# Fitting a nanobody to the helix and strand of HypA

This site on HypA, a hydrogenase maturation factor from Paucidesulfovibrio, poses a mixed chemical problem. An N-terminal helix bearing both oily and polar side chains lies beside a strand with backbone groups available for hydrogen bonding. A binder must repay the cost of stripping water from both. All structures and binding effects here are computed, not measured.

Target: MHEMSLIDSILNILADERSKQNLGKITKVTLQNGKLAGVVTEALLFAWEALTPGTQFEGCEIEVRETPLILRCFSCKKEFEAESAMLAECPECGQEIGHEVVSGREFLIENVEVEDSEGEAGGDTAPTS

Starting nanobody: QVKLQESGGGLVQPGESLTLSCAVSVRLSSILEVGWYRQAPGKQREMVASIDSDGGTDYLDSVKGRFTVSRDNTKNTVKLQMNSLKPEDTAIYYCNAEDFESLRLKEYWGQGTQVTVSS

Predicted complex (target, then binder):
């Protein structure tokens, strides 16, 4: 399943970043899923629940923020939300073709929340004699 | 940056076979998904077959049982075996790859290879 592979890759990316930057536990991940990204939100959530147990991501919250398709009219340059890049009538001037996709094709890791990496403060290892 | 190069297109008779190859410029084992798309004159581009990093495949209904997608990570190639070709399979075939560049999922496309099945 495409979304299973996506989540697996995301978890690997996050694990690498956590290790490289000495981050605390990752507690929440926000993904941005554009209308034209070809990715199904429900499948992402299912894959997350399947792949996180027993890992450093167990109990980590996921949020998927679906983002709209925004076109810029070829003729009048008005930006507008559309359901499709191909059959989108500009609400200002009626132009139906040639519009530029401004946003809505993206899929990305938008935000990551971590616990403080300031570990256990009680570990005083005062010099011994 | 991922670069894709298709090969193997040509002119064939109905019922014949072709094998398309897609050479990938980076380690194929690290690519999330590679797929074959096609576009016939006057039609929208459509997914024909795909294969993910785990070996899972998906096919357009009209090609199931006739086409097989496979990957060879040691040769960095993805192949599309097309059997029992029909005139309606005539199209430009494109290789497509998806992978993360930093935190953003990216798509990469080849330039396409023409497949023509005579009528």
């Amino acid at each position: 399943m495409h979304e299973m592979s996506l989540i697996d890759s995301i978890l690997n990316i996050l694990a690498d970043e956590r290790s490289k930057q000495n981050l605390g536990k990752i507690t929440k991940v926000t993904l941005q899923n554009g209308k034209l990204a070809g990715v199904v939100t429900e499948a992402l959530l299912f894959a997350w629940e399947a792949l996180t147990p027993g890992t450093q991501f167990e109990g980590c919250e996921i949020e998927v923020r679906e983002t709209p398709l925004i076109l810029r009219c070829f003729s009048c340059k008005k930006e507008f939300e559309a359901e499709s890049a191909m059959l989108a009538e500009c609400p200002e001037c009626g132009q139906e073709i040639g519009h530029e996709v401004v946003s809505g094709r993206e899929f990305l890791i938008e935000n990551v929340e971590v616990e403080d990496s300031e570990g256990e403060a009680g570990g005083d290892t005062a010099p011994t004699s | 940056q991922v670069k894709l190069q298709e090969s193997g297109g040509g002119l064939v008779q109905p019922g014949e076979s072709l094998t398309l190859s897609c050479a990938v410029s980076v380690r194929l084992s690290s690519i999330l998904e590679v797929g074959w798309y096609r576009q016939a004159p006057g039609k929208q581009r459509e997914m024909v077959a795909s294969i993910d990093s785990d070996g899972g495949t998906d096919y357009l209904d009209s090609v199931k049982g006739r086409f097989t997608v496979s990957r060879d990570n040691t040769k960095n190639t993805v192949k599309l075996q097309m059997n029992s070709l029909k005139p309606e399979d005539t199209a430009i075939y494109y290789c497509n790859a998806e992978d993360f560049e930093s935190l953003r999922l990216k798509e990469y496309w080849g330039q396409g290879t023409q497949v023509t099945v005579s009528s």

Numbering is sequential along each chain, with no antibody scheme applied. Each design mutates the running best, initially the starting nanobody, and is compared with it.

## The CDR3 loop

Binder S102 grazes target I13. Is binding up, down or flat after S102T?

Prediction: Down, with no reliable pose. The added branch may strain the loop, though the contacts do not show why.

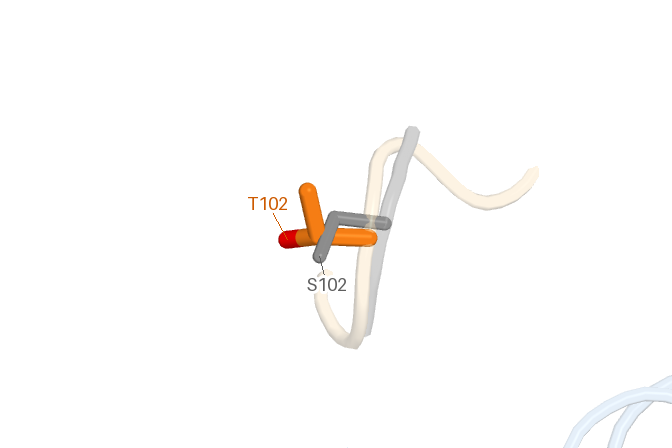
S102T, with no target residue close enough to draw; close-ups show old side chains in gray, new ones in orange and target residues in blue. The close-ups each come from a single predicted structure, whose polar contacts are dashed; the text counts only contacts that most of the models share.

Binder R104 rests against target L108. Does R104E compromise recognition?

Prediction: No, recognition is about the same. Glutamate still meets L108, suggesting that charge matters little here. The running best keeps arginine.

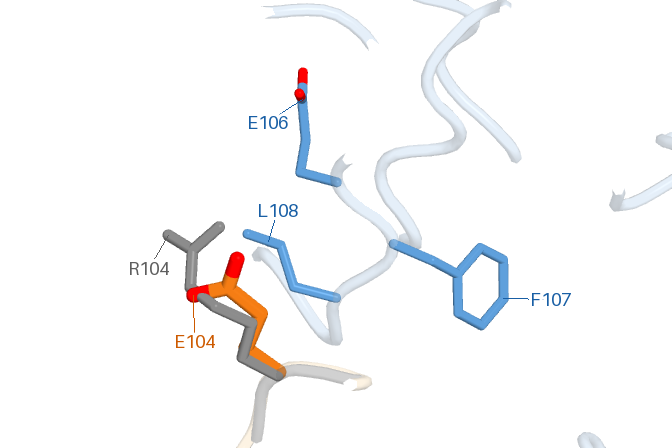
R104E beside target E106, F107 and L108.

## The face of the helix

Binder L32 in CDR1 contacts target S5, L6 and S9, while S53 in CDR2 skims S5. What is the net effect of L32W with S53Y?

Prediction: A large loss in binding, and no dependable pose. The new rings may crowd the helix, but neither can be singled out.

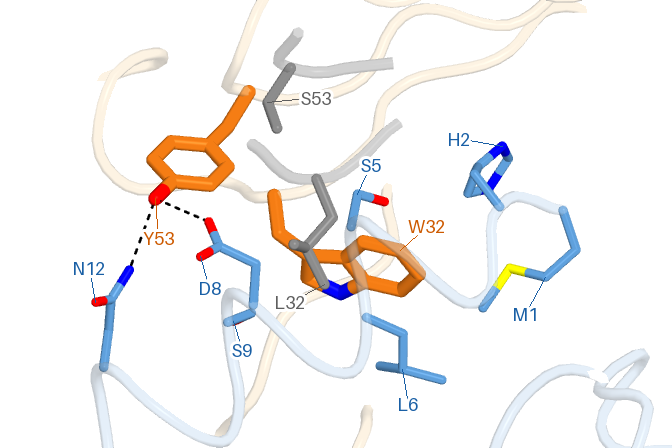
L32W and S53Y near target H2, S5, L6 and S9.

Binder F100 nestles among target L6, S9, I10, I13 and F107. Binder L105 contacts L6 and F107 and hydrogen-bonds to F107, backbone to backbone. What is the verdict on F100V with L105I?

Prediction: Strongly unfavourable, with no settled pose. Valine probably underfills the ring's space, while isoleucine moves a branch toward the backbone. Either could be responsible.

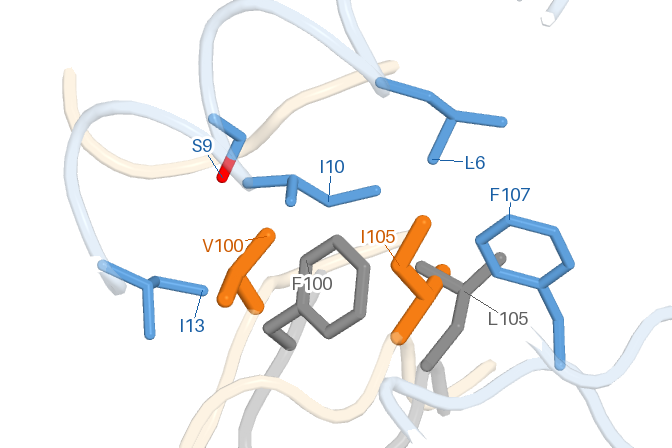
F100V and L105I laid onto the earlier pose, with target L6, S9, I10, I13 and F107.

## Along the strand

Binder L103 lies against target I109 and shares a backbone hydrogen bond with it; binder R104 meets target L108. Up, down or flat after L103Q with R104H?

Prediction: Down. The backbone bond and L108 contact survive, and binder D52 gains a hydrogen bond to target S5, but packing on I109 disappears. Losing that oily contact is a plausible cause, although histidine may contribute.

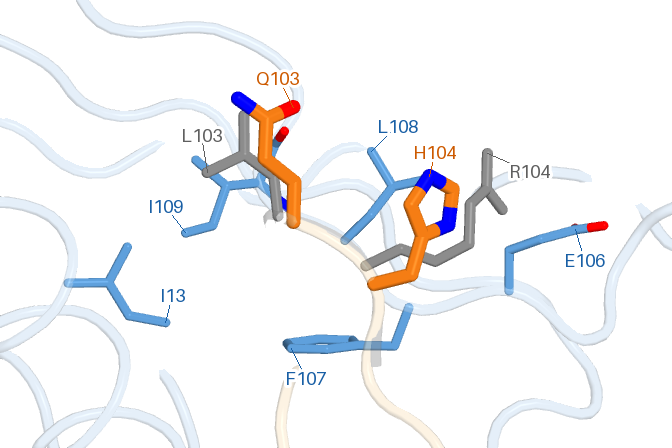
L103Q and R104H beside target L108 and I109.

Binder L105 bridges target L6 and F107. Does L105F compromise recognition?

Prediction: Yes, severely, and the pose becomes uncertain. Phenylalanine is also hydrophobic, but its rigid ring may not fit between helix and strand.

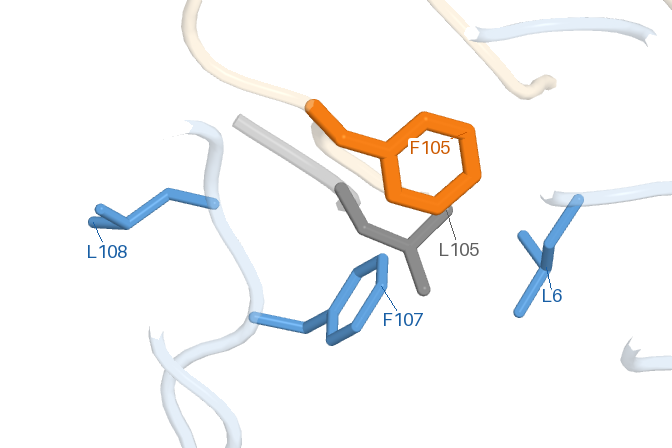
L105F with target L6, F107 and L108.

Binder R104 touches target L108, and binder L105 touches target L6 and F107. What is the net effect of R104W with L105I?

Prediction: A large loss, without a credible pose. Both designs containing L105I fare badly, which casts suspicion on it, but neither isolates it.

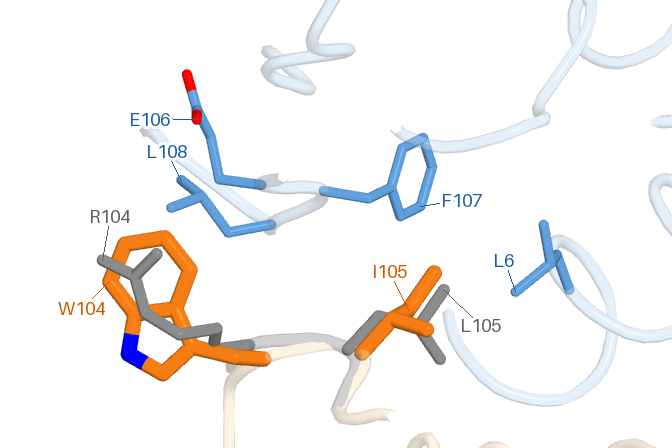
R104W and L105I laid onto the earlier pose, with target L6, F107 and L108.

What is the verdict on L105V, shortening the side chain that touches target L6 and F107?

Prediction: Strongly unfavourable, with no trustworthy pose. Valine generally suits strands, but may lack the reach needed here. The starting nanobody remains the running best.

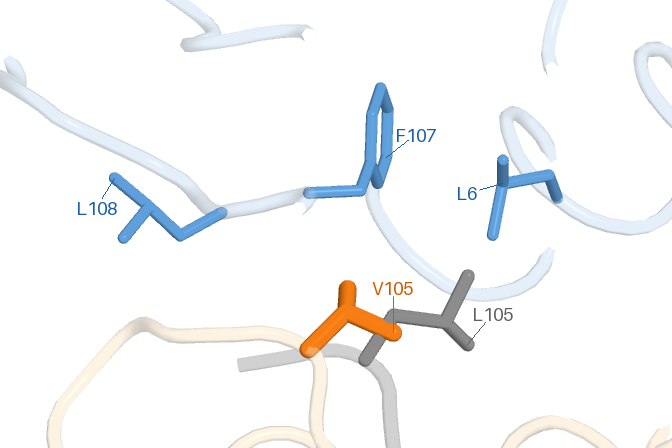
L105V with target L6, F107 and L108.

## Around the start of the helix

Binder D54 in CDR2 only brushes target S5. Up, down or flat after D54L?

Prediction: Up, and D54L joins the running best. Leucine settles against target M4 and S5, and binder D52 now contacts S5. Binder L32 loses target S9, and binder E98 loses its hydrogen bond to target H2. An oily side chain probably suits methionine better, and removing a negative charge near target D8 may help.

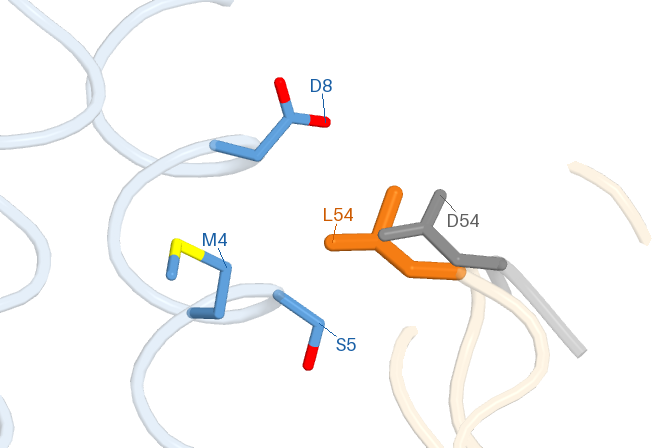
D54L beside target M4, S5 and D8.

Binder E33 touches and hydrogen-bonds to target H2. Does E33D compromise recognition?

Prediction: No, recognition is essentially unaffected. The shorter aspartate has no lasting target contact, so that bond seems to add little. Glutamate stays.

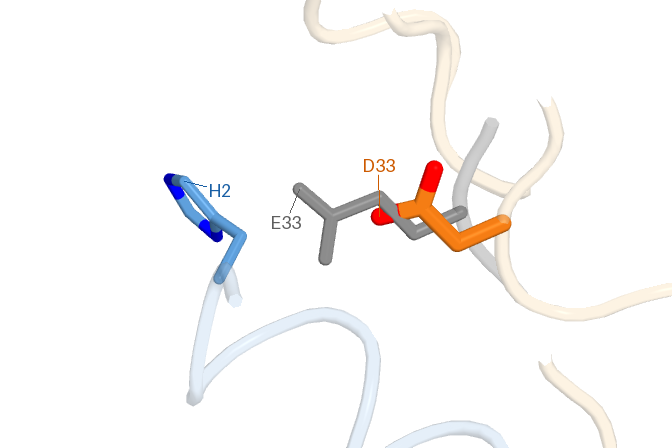
E33D near target H2.

With D54L in place, binder L105 still contacts target L6 and F107. What is the net effect of L105F now?

Prediction: A large loss, again with no reliable pose. The CDR2 gain apparently cannot offset a misfit here.

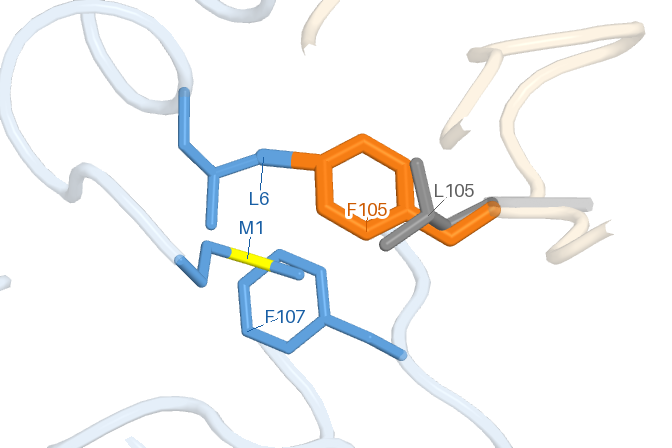
L105F with target M1, L6 and F107.

Binder L32 now sits against target S5 and L6. What is the verdict on L32V?

Prediction: Favourable, and L32V is carried forward. Valine keeps both contacts, while hydrogen bonds form from binder D52 to target S5 and from binder E98 to target H2. The smaller side chain may let the loops seat more closely.

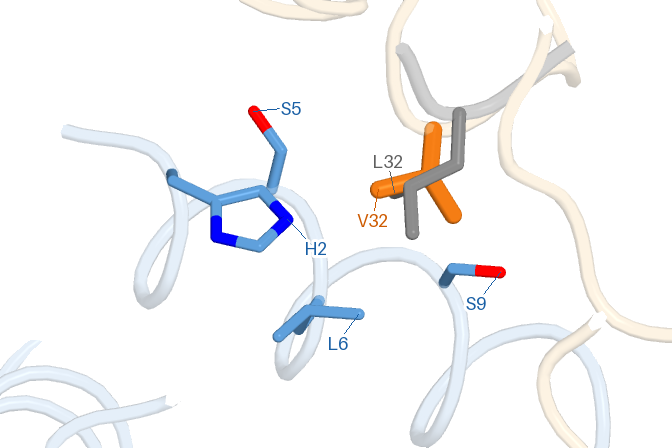
L32V among target H2, S5, L6 and S9.

Binder G56 makes no persistent target contact. Up, down or flat after G56S?

Prediction: Flat. Serine just reaches target M1, and binder D52 loses its bond to target S5. These changes may be minor or may cancel. Glycine stays.

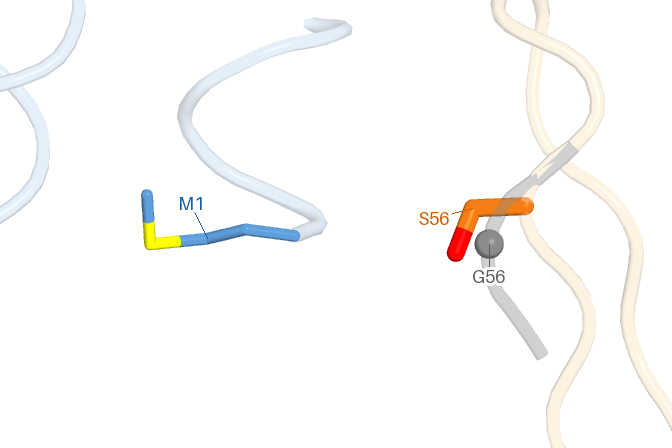
G56S near target M1.

Binder S30 lightly touches target S9. Does S30M compromise recognition?

Prediction: Yes, and the mutation is dropped. Methionine finds no steady partner and may leave oily surface exposed, though the contacts explain little.

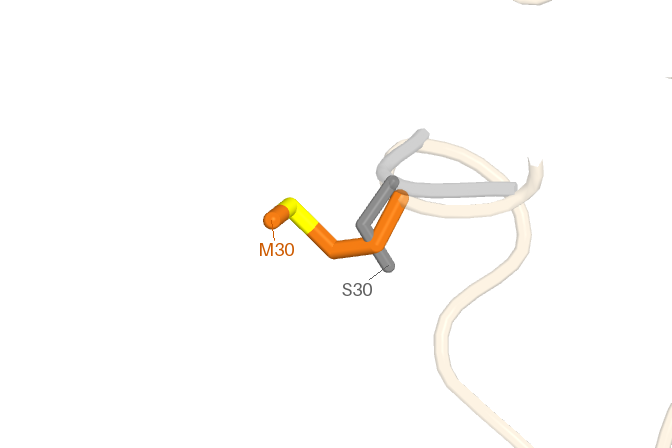
S30M, with no target residue close enough to draw.

## CDR3 and CDR2 across the site

Binder L105 touches target L6 and F107 and bonds to the F107 backbone. What is the net effect of L105A?

Prediction: A large loss. Alanine keeps the backbone bond and some F107 contact but no longer reaches L6. Since larger and smaller replacements both suffer, the site appears to need leucine's particular length and shape.

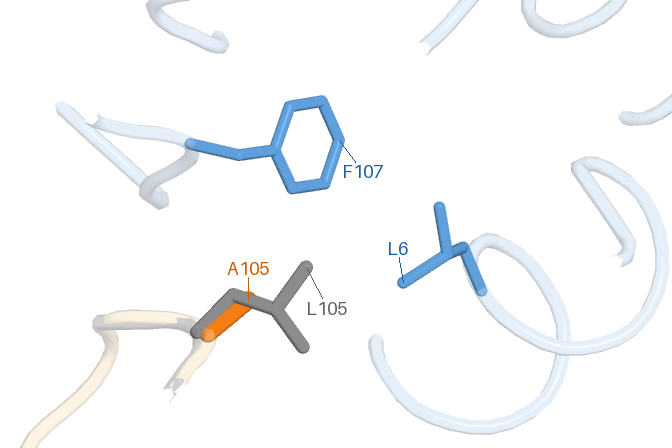
L105A with target L6 and F107.

Binder E98 hydrogen-bonds to target H2, and binder S102 grazes target I13. What is the verdict on E98H with S102G?

Prediction: Favourable, and both enter the running best. Histidine has no stable target contact, glycine still skims I13, and binder D52 loses its bond to target S5. These contacts do not explain the gain. Glycine might ease the loop's turn, consistent with the setback from threonine, but neither mutation is tested alone.

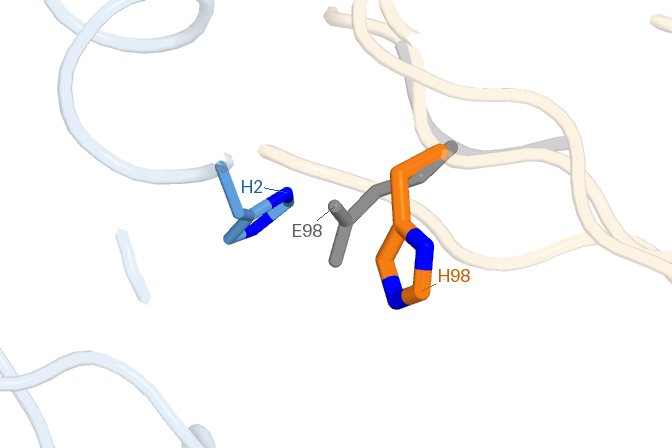
E98H near target H2.

Binder L54 now covers target M4, S5 and D8. Up, down or flat after L54F?

Prediction: Flat. Phenylalanine covers the same residues, and binder S53 gains backbone and side-chain hydrogen bonds to target S5 without evident benefit. This patch seems to accept either hydrophobic shape. Leucine stays.

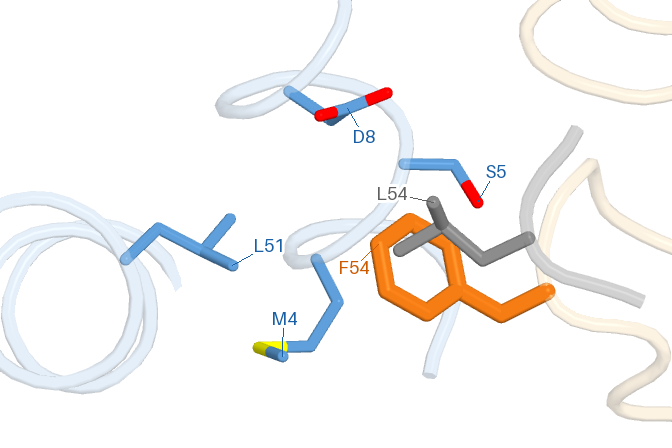
L54F with target M4, S5, D8 and L51.

## What this target asks of a binder

The best design carries L32V, D54L, E98H and S102G. It is predicted to bind far better than the starting nanobody, with a confidently modelled interface.

Best design: QVKLQESGGGLVQPGESLTLSCAVSVRLSSIVEVGWYRQAPGKQREMVASIDSLGGTDYLDSVKGRFTVSRDNTKNTVKLQMNSLKPEDTAIYYCNAHDFEGLRLKEYWGQGTQVTVSS

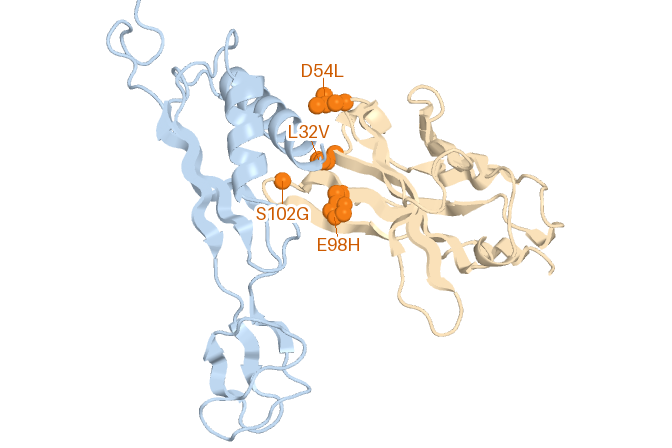
The whole final complex, target in pale blue and binder in pale orange, with side chains that differ from the start as orange spheres.

The predictions favour a CDR3 that pairs with the target strand, through backbone bonds from binder L103 to target I109 and binder L105 to target F107, while burying hydrophobic side chains. Leucine at 105 is the clearest requirement: phenylalanine, valine and alanine each cost heavily. Binder F100, spanning helix and strand, and L103 also look worth keeping, though each is changed only alongside another mutation. Binder position 104, against target L108, tolerates either charge.

Along the helix, the predictions favour compact valine at binder position 32, against target S5 and L6, and leucine or phenylalanine at 54, over target M4. Histidine at 98 and glycine at 102 are supported as a pair.

They argue against threonine at binder position 102, methionine at 30, and bulky rings at 32 and 53 together. Hydrogen bonds to target H2 and S5 come and go without tracking predicted binding, so well-fitted hydrophobic packing looks the better guide.